# Minibinder design against UPF0234 protein BGO89_04340

The target was UPF0234 protein BGO89_04340, from the Bacteroidota/Chlorobiota group.

Target sequence, possibly a single domain of the protein: MASSYSFDIICEVDLQEADNAVNQARKEIEHRYDLRGSNCTIELMKTERQIILKADGEHFITAAGEIMRSKMIKRGISVLALDEQKPEQMGGKSVRQVVGLKNGLSKEDAKKITTLIKDSKLKVTAQIQDEKVRVTGKDKDELQAVMTLVRGADLGFPVQFENMR

Starting binder sequence: SIAEYAKRQMKILIRQMFEVIEKLKEAKKKGEPGAEIQRLQDELDVLYPQYVYYKNMYKAAIAQ

Folding the sequences together gives this model.
């Protein structure tokens, strides 16, 4: 049928690992003496693909955020996958911060990848499909070269390589 | 400059952590022993505080 090889370049956060990281962060927040009285909470909203941090003070949000990032890394979630919004005052001393989890490549990010691959002159075709980039080529070594190129690039967002054929 | 140095170190550490994260995901997918999973997680525990150190250095440098 096809005499070519392909793979997909995606940007995805594993929600089960994110949930594990949030649970670990919540446990540490609850045990930290310096966070007593902060009313600090962390919750994962799986449907919205968001983490919500709340606390009675911006410095508590900062501390909770660092705990969160530490647990995310340990579960294999890059800090580049976290879209941390500006903390917002909620009234009184309460502060709320939304942290988005990247899900899919934006059109801008996908173009950054396809441009990188095009400029490399490697013998492959890179095609934006929805929220991913599909790379197709006849030479398996060229496809491996694309993966190496993309891994080494300073993209500003994490990627995964999947669907190897 | 101090800011440029810190930023460069952050990029290096992001790349190093990305490599370990890929290995960790592959090890979990292959069902590697818990000791190997822990070893990779320990590697991230070494790298991440270093990244935070340079991130804070960068923030201080751009704030003056």
């Amino acid at each position: 049928m096809a005499s070519s090889y392909s793979f997909d370049i995606i940007c995805e956060v594993d929600l089960q690992e994110a949930d594990n990281a949030v649970n670990q962060a919540r446990k540490e927040i609850e045990h930290r003496y310096d966070l007593r009285g902060s009313n600090c909470t962390i919750e994962l909203m799986k449907t919205e693909r968001q983490i919500i941090l709340k606390a009675d003070g911006e410095h508590f949000i900062t501390a909770a955020g660092e705990i969160m990032r530490s647990k995310m890394i340990k579960r294999g979630i890059s800090v580049l996958a976290l879209d941390e919004q500006k903390p917002e005052q909620m009234g009184g001393k309460s502060v709320r911060q939304v942290v988005g989890l990247k899900n899919g490549l934006s059109k801008e990010d996908a173009k950054k990848i396809t441009t990188l691959i095009k400029d490399s002159k490697l013998k492959v075709t890179a095609q934006i499909q929805d929220e991913k980039v599909r790379v197709t080529g006849k030479d398996k070594d060229e496809l491996q070269a694309v993966m190496t190129l993309v891994r080494g690039a300073d993209l500003g967002f994490p990627v995964q390589f999947e669907n190897m054929r | 400059s101090i800011a440029e140095y810190a930023k460069r170190q952050m990029k290096i550490l992001i790349r190093q952590m990305f490599e370990v994260i890929e290995k960790l995901k592959e090890a979990k997918k292959k069902g590697e022993p818990g000791a190997e999973i822990q070893r990779l997680q320990d590697e991230l525990d070494v790298l991440y505080p270093q990244y935070v150190y340079y991130k804070n250095m960068y923030k201080a440098a751009i704030a003056q």

Every structure here was predicted, and every binding outcome was computed from those structures rather than measured.

## Charged side chains and their neighbours

The first candidate combined the binder mutations Ile21→Leu, Lys28→Gln and Lys55→Trp, and predicted affinity fell sharply against the starting design, its parent. Ile21 had rested against target Gly76 and Ser78, while Lys28 on helix 1 and Lys55 on helix 2 had formed salt bridges with target Glu17 and Glu66, respectively. The candidate could not be placed reliably on the target. Removing the charges may have contributed, but no single mutation could be blamed.

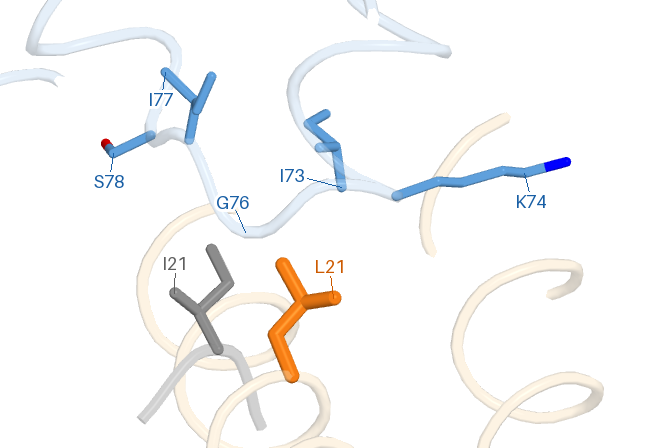
Ile21→Leu beside target Ile73, Gly76 and Ser78, with the old side chain gray, the new one orange and target residues blue. The close-ups each come from a single predicted structure, whose polar contacts are dashed; the description keeps to bonds found in a majority of the models.

Lys55→Arg alone was disfavored by the calculation. The lysine had paired with target Glu66 while lying near the positive charge of target Arg69. Arginine kept the charge, yet its larger head group may have fitted poorly in this parent. With no dependable pose, that remained a guess.

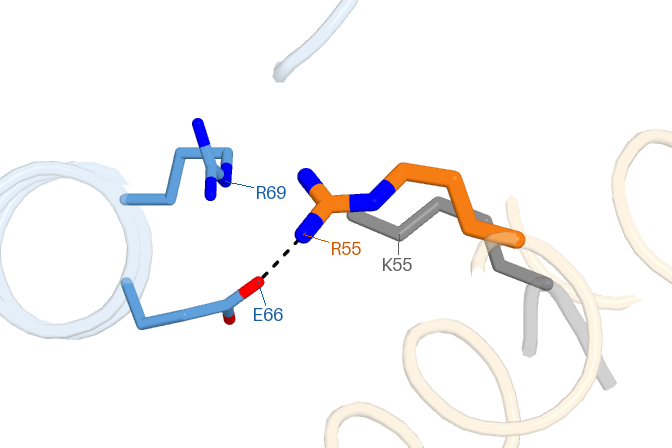
Lys55→Arg with target Glu66 and Arg69.

Val52→Ala, on helix 2, left predicted affinity about where it was. Both side chains only grazed target Glu66, so trimming the valine probably cost little. Elsewhere, binder Ile14 gained contact with target Val79, and binder Lys28 lost its bridge to target Glu17. The mutation was not kept.

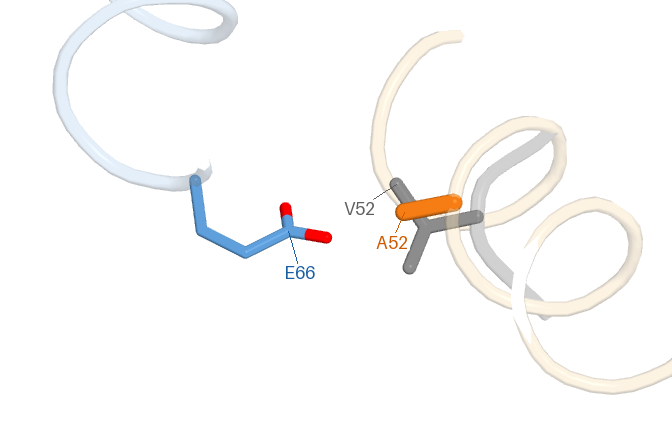
Val52→Ala next to target Glu66.

With Glu22→Asp on helix 1, the modelled interaction got weaker. Glutamate had both lain against target Arg151 and formed a salt bridge with it; aspartate, one methylene shorter, kept only the bridge. Binder Phe18 traded its contact with target Arg151 for Pro158, binder Ile21 lost target Ser78, and binder Arg15 gained packing against target Gly152. The shorter reach may have unsettled the surrounding fit.

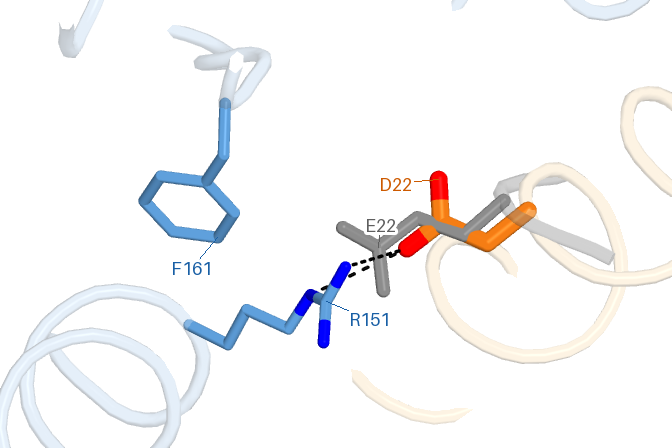
Glu22→Asp with target Arg151 and Phe161.

Lys28→Phe made the design far less likely to bind, by the model. An aromatic ring avoided the like charge of nearby target Arg75 but could not replace the salt bridge to target Glu17. No trustworthy pose emerged, suggesting that the lysine's charge or flexibility was worth more than relief from that repulsion.

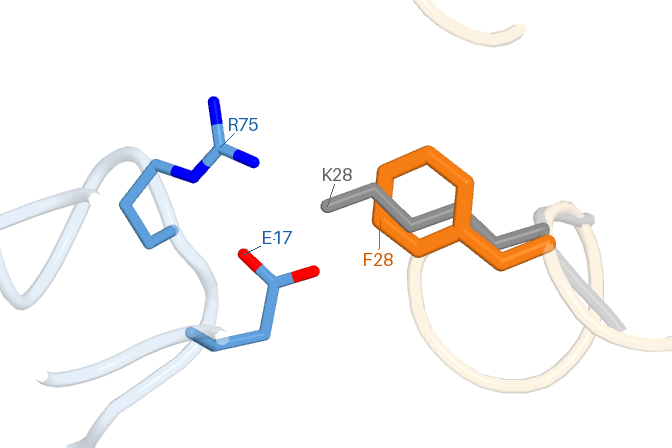
Lys28→Phe overlaid on the parent's pose, near target Glu17 and Arg75.

## The target helix and loop from Glu66 to Val79

Predicted affinity dropped steeply with Tyr51→Phe. The tyrosine, on helix 2, had sat against target Val79, and removing only its hydroxyl left the binder's placement uncertain. No hydrogen bond to the target had been seen for that hydroxyl, so the contacts did not explain the loss.

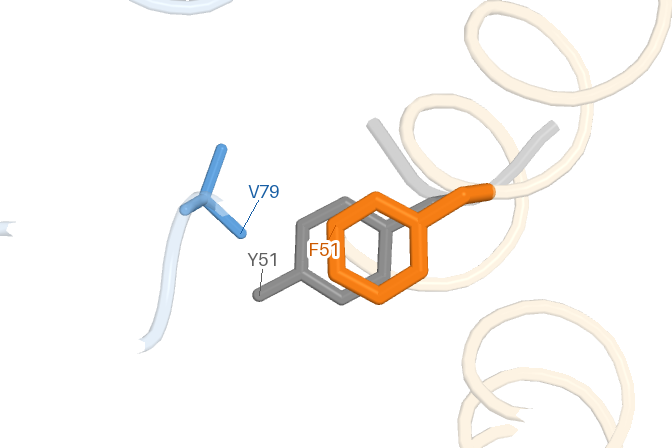
Tyr51→Phe beside target Val79.

Lys25→Gln, on helix 1, made the modelled interaction much stronger. Lysine had merely brushed target Gly76 and Gln160, whereas glutamine formed a hydrogen bond to the Gly76 backbone. Binder Lys28 also gained a hydrogen bond to the backbone of target Arg75, although binder Met17 lost contact with target Ile73. A neutral amide probably suited this loop because it could engage exposed backbone without adding positive charge near target Lys74 and Arg75. This candidate replaced the starting design as the parent.

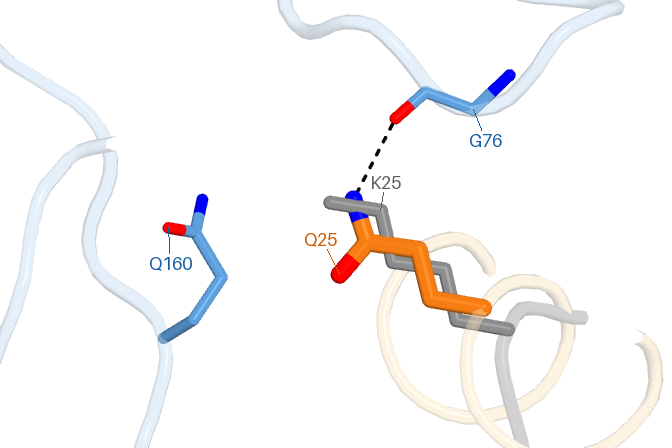
Lys25→Gln with target Gly76 and Gln160.

The calculation was essentially indifferent to Asp45→Glu on helix 2. Either acid lay against target Lys74 and formed a salt bridge with it, perhaps because the flexible lysine could accommodate both lengths. Asp45 stayed.

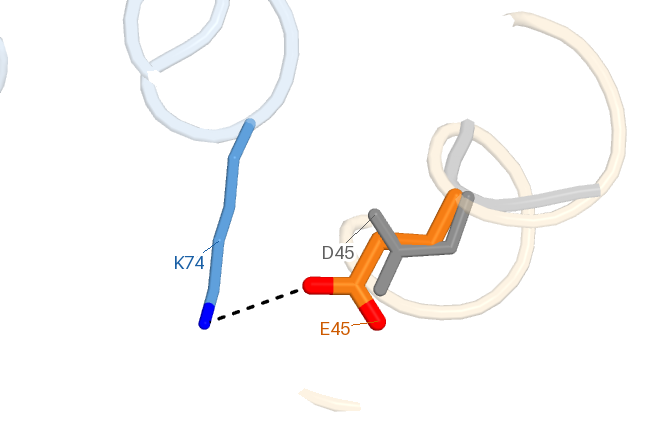
Asp45→Glu beside target Lys74.

Tyr51→Val was strongly disfavored by the calculation. A short, branched side chain probably could not reach target Val79 as the ring had, and no reliable complex was predicted. Since phenylalanine had also fared badly, neither hydrophobicity nor a ring alone seemed sufficient here.

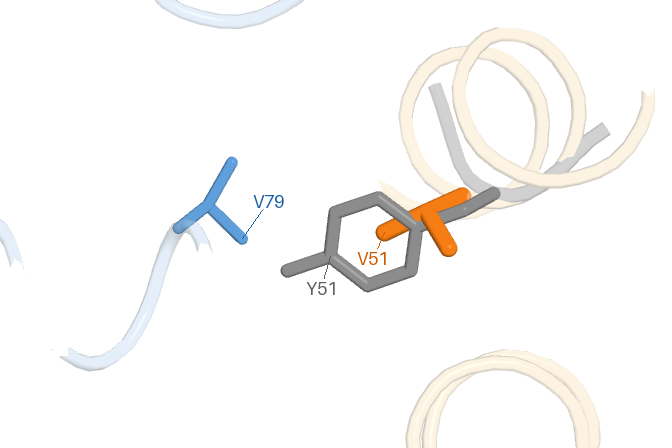
Tyr51→Val superposed on the parent's pose, with target Val79.

The next candidate carried Gln41→Asn, Leu44→Met and Tyr48→Arg, and its predicted affinity fell far below the parent's. Along helix 2, Gln41 had hydrogen-bonded to the backbone of target Lys74, Leu44 had touched target Ile73, and Tyr48 had spread across target Arg69, Ser70, Ile73 and Val79. The new contacts could not be assigned with confidence. Shortening the amide or putting arginine beside target Arg69 could each have hurt, but the effects were not separated.

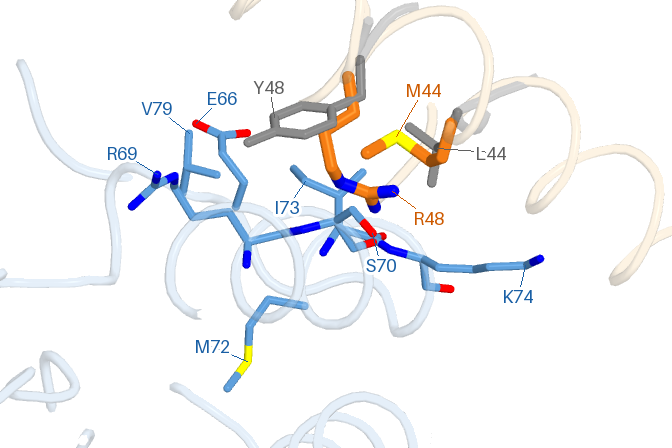
Tyr48→Arg and Leu44→Met overlaid on the parent's pose, with target residues including Arg69, Ser70, Ile73, Lys74 and Val79.

## The patch around target Arg151

Predicted affinity rose with Phe18→Leu on helix 1. Phenylalanine had lain against target Arg151 and Val159, while leucine settled against target Pro158. The smaller aliphatic side chain may have fitted this surface more easily, though the contacts alone did not establish why. Leu18 was carried forward with Gln25.

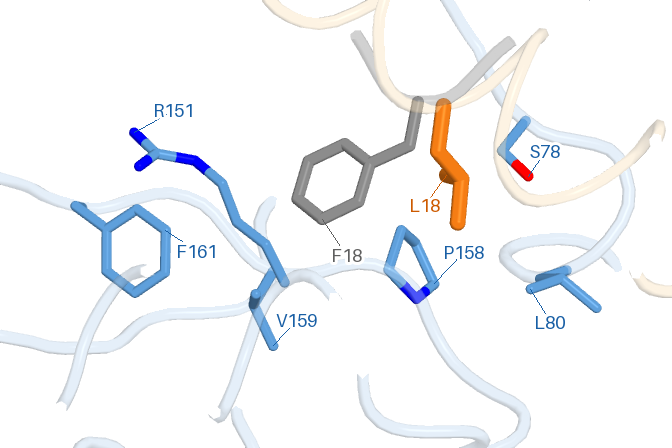
Phe18→Leu among target residues including Arg151, Pro158 and Val159.

Glu22→Asp, tried on this new parent, again weakened the modelled interaction. Both acids formed the salt bridge to target Arg151, so the contacts offered no clear explanation. The same result in two backgrounds nevertheless suggested that glutamate's length mattered along with its charge.

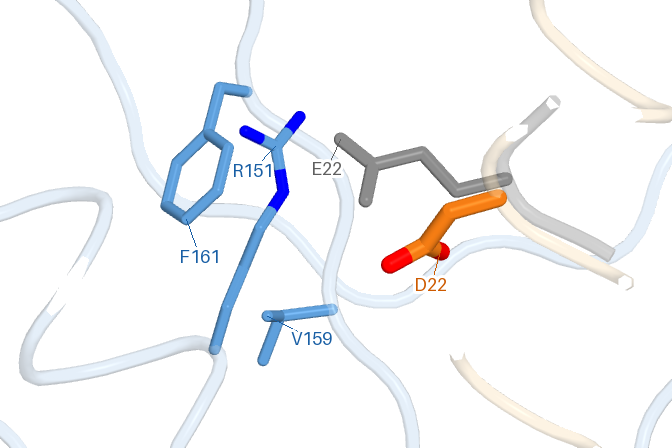
Glu22→Asp with target Arg151, Val159 and Phe161.

## Helix 2 and the charges facing it

Together, Gln50→Pro, Lys55→Arg and Asn56→Arg made the design more likely to bind, by the model. In this parent, Lys55 sat near target Arg69 without a salt bridge. Arg55 remained near that like charge but packed against it and reached target Glu84. Arg56 bridged to target Glu66, where asparagine had made no lasting contact, and position 50 had no steady partner before or after.

Elsewhere, binder Ile14 and Ile21 gained packing against target Val79 and Ile73, respectively, and binder Arg15 gained a hydrogen bond to the backbone of target Arg151. The bridge from binder Lys29 to target Glu162 was lost, as was a hydrogen bond from binder Tyr48 to target Glu66. The new salt bridges plausibly helped, but Arg55 alone had been disfavored in the starting design, and proline can bend a helix, so credit belonged to the combination. All three mutations entered the parent.

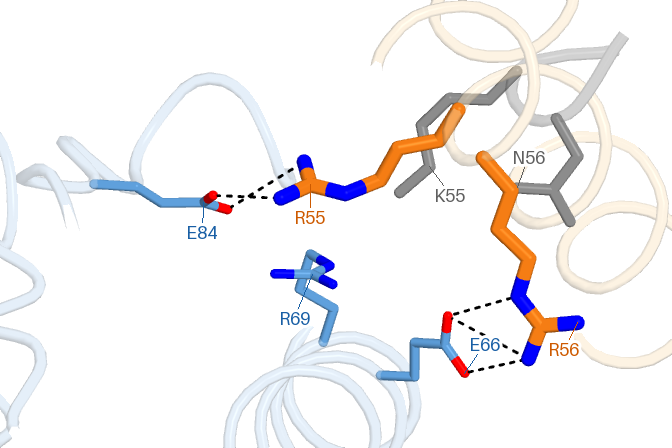
Lys55→Arg and Asn56→Arg with target Glu66, Arg69 and Glu84.

The modelled interaction became far weaker with Lys28→Gln, Leu44→Met and Asp45→Trp. These removed the charges that had paired with target Glu17 and Lys74 and altered the leucine resting on target Ile73 and Lys74. The candidate found no convincing pose. Lost salt bridges and tryptophan's bulk were both possible causes.

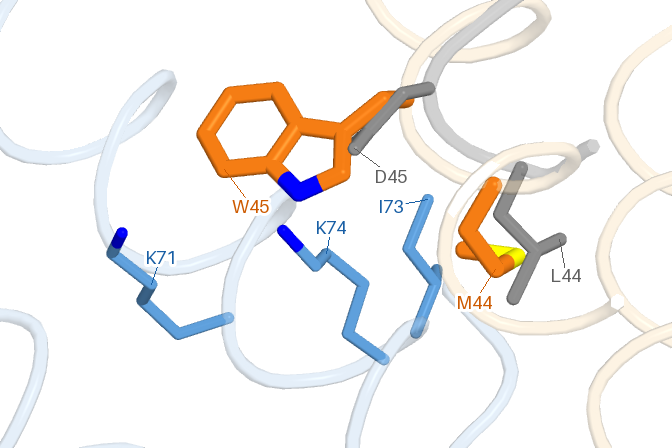
Asp45→Trp and Leu44→Met superposed on the parent's pose, beside target Lys71, Ile73 and Lys74.

## The backbone around target Gly152

Arg15→His, on helix 1, made no appreciable difference to predicted affinity. Arginine had hydrogen-bonded to the backbone of target Arg151, Gly152 and Ala153, whereas histidine kept only the packing against Gly152. Those bonds apparently added little net benefit, perhaps because water could satisfy the same groups. The parent kept Arg15.

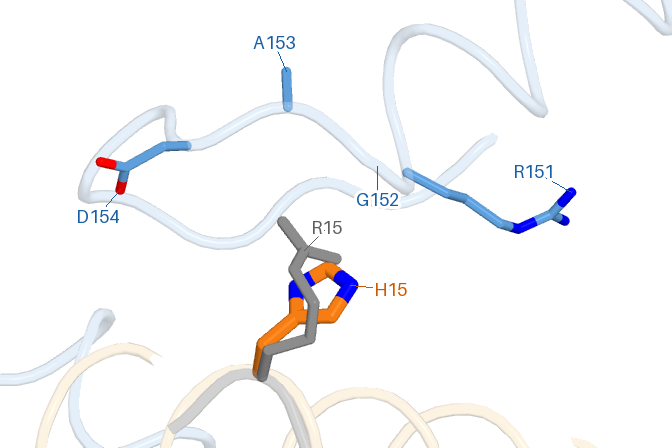
Arg15→His with target Arg151, Gly152, Ala153 and Asp154.

A candidate with Arg15→Lys, Asp45→Glu and Arg55→Lys was disfavored by the calculation, although every charge was conserved. Lys15 only skimmed target Arg151 and Gly152, and Glu45 maintained the bridge to target Lys74. Lys55 lost the target Glu84 bridge and Arg69 packing while staying near that arginine's charge. Binder Ile14, Ile21 and Leu24 also lost packing against target Val79, Ile73 and Lys74, respectively. Because Asp45→Glu had been neutral earlier, the lysines were the likelier cause.

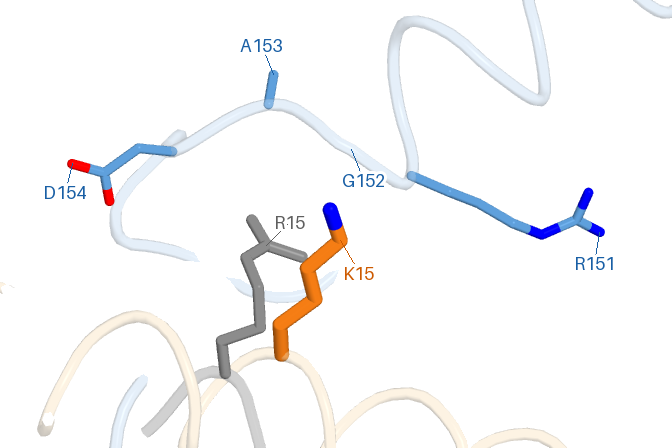
Arg15→Lys beside target Arg151 through Asp154.

With Arg15→Tyr, Tyr51→Ile and Arg56→Asn, predicted affinity fell a long way. The replaced residues had engaged the target's backbone around Gly152, its Val79 and its Glu66, respectively, and the candidate's placement was too uncertain to show new contacts. The result matched the earlier sensitivity of Tyr51 without isolating it, and the parent was retained.

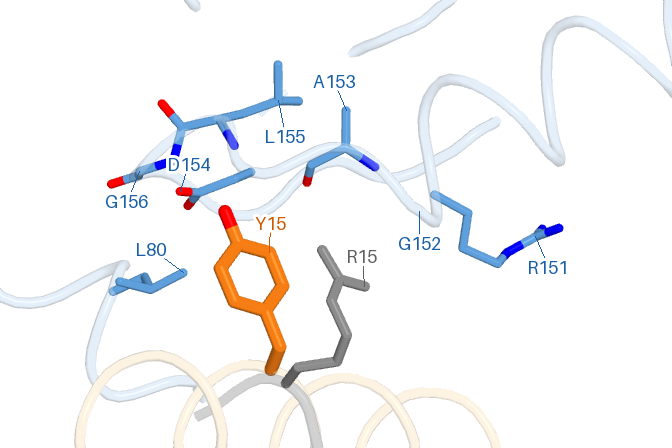
Arg15→Tyr overlaid on the parent's pose, with target Leu80 and Arg151 through Gly156.

## The interface as a whole

The best design carried Phe18→Leu, Lys25→Gln, Gln50→Pro, Lys55→Arg and Asn56→Arg. Its predicted affinity was far above that of the starting design, and its interface was modelled with confidence.

Final binder sequence: SIAEYAKRQMKILIRQMLEVIEKLQEAKKKGEPGAEIQRLQDELDVLYPPYVYYRRMYKAAIAQ

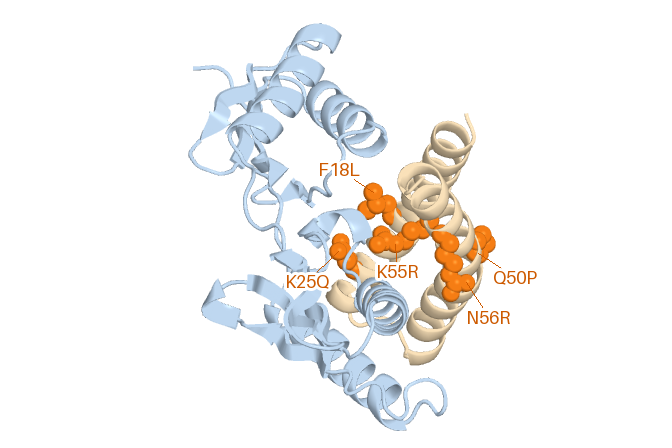
The final complex, with the target pale blue, the binder pale orange and side chains that differ from the start shown as orange spheres.

The predictions favored a binder that covered target Ile73, Val79 and Leu80 with the nonpolar surfaces of Ile14, Ile21, Leu44, Tyr48 and Tyr51. Of these, only Tyr51 was tested alone, and it tolerated neither phenylalanine nor valine. The clearest single gain came from a neutral amide at binder position 25, bonded to the backbone of target Gly76. Leucine was also preferred to phenylalanine at position 18, although its contact with target Pro158 did not persist in the final model.

Around that core, the calculation favored matching charges with enough reach: binder Lys28 for target Glu17, binder Glu22 for target Arg151, and either acid at binder position 45 for target Lys74. Binder Arg55 and Arg56, facing target Glu84 and Glu66, were favored as a set with Pro50, while position 15 accepted histidine and position 52 accepted alanine. The predictions argued against shortening Glu22, replacing Tyr51, removing the charge of Lys28, or assuming that lysine and arginine were interchangeable.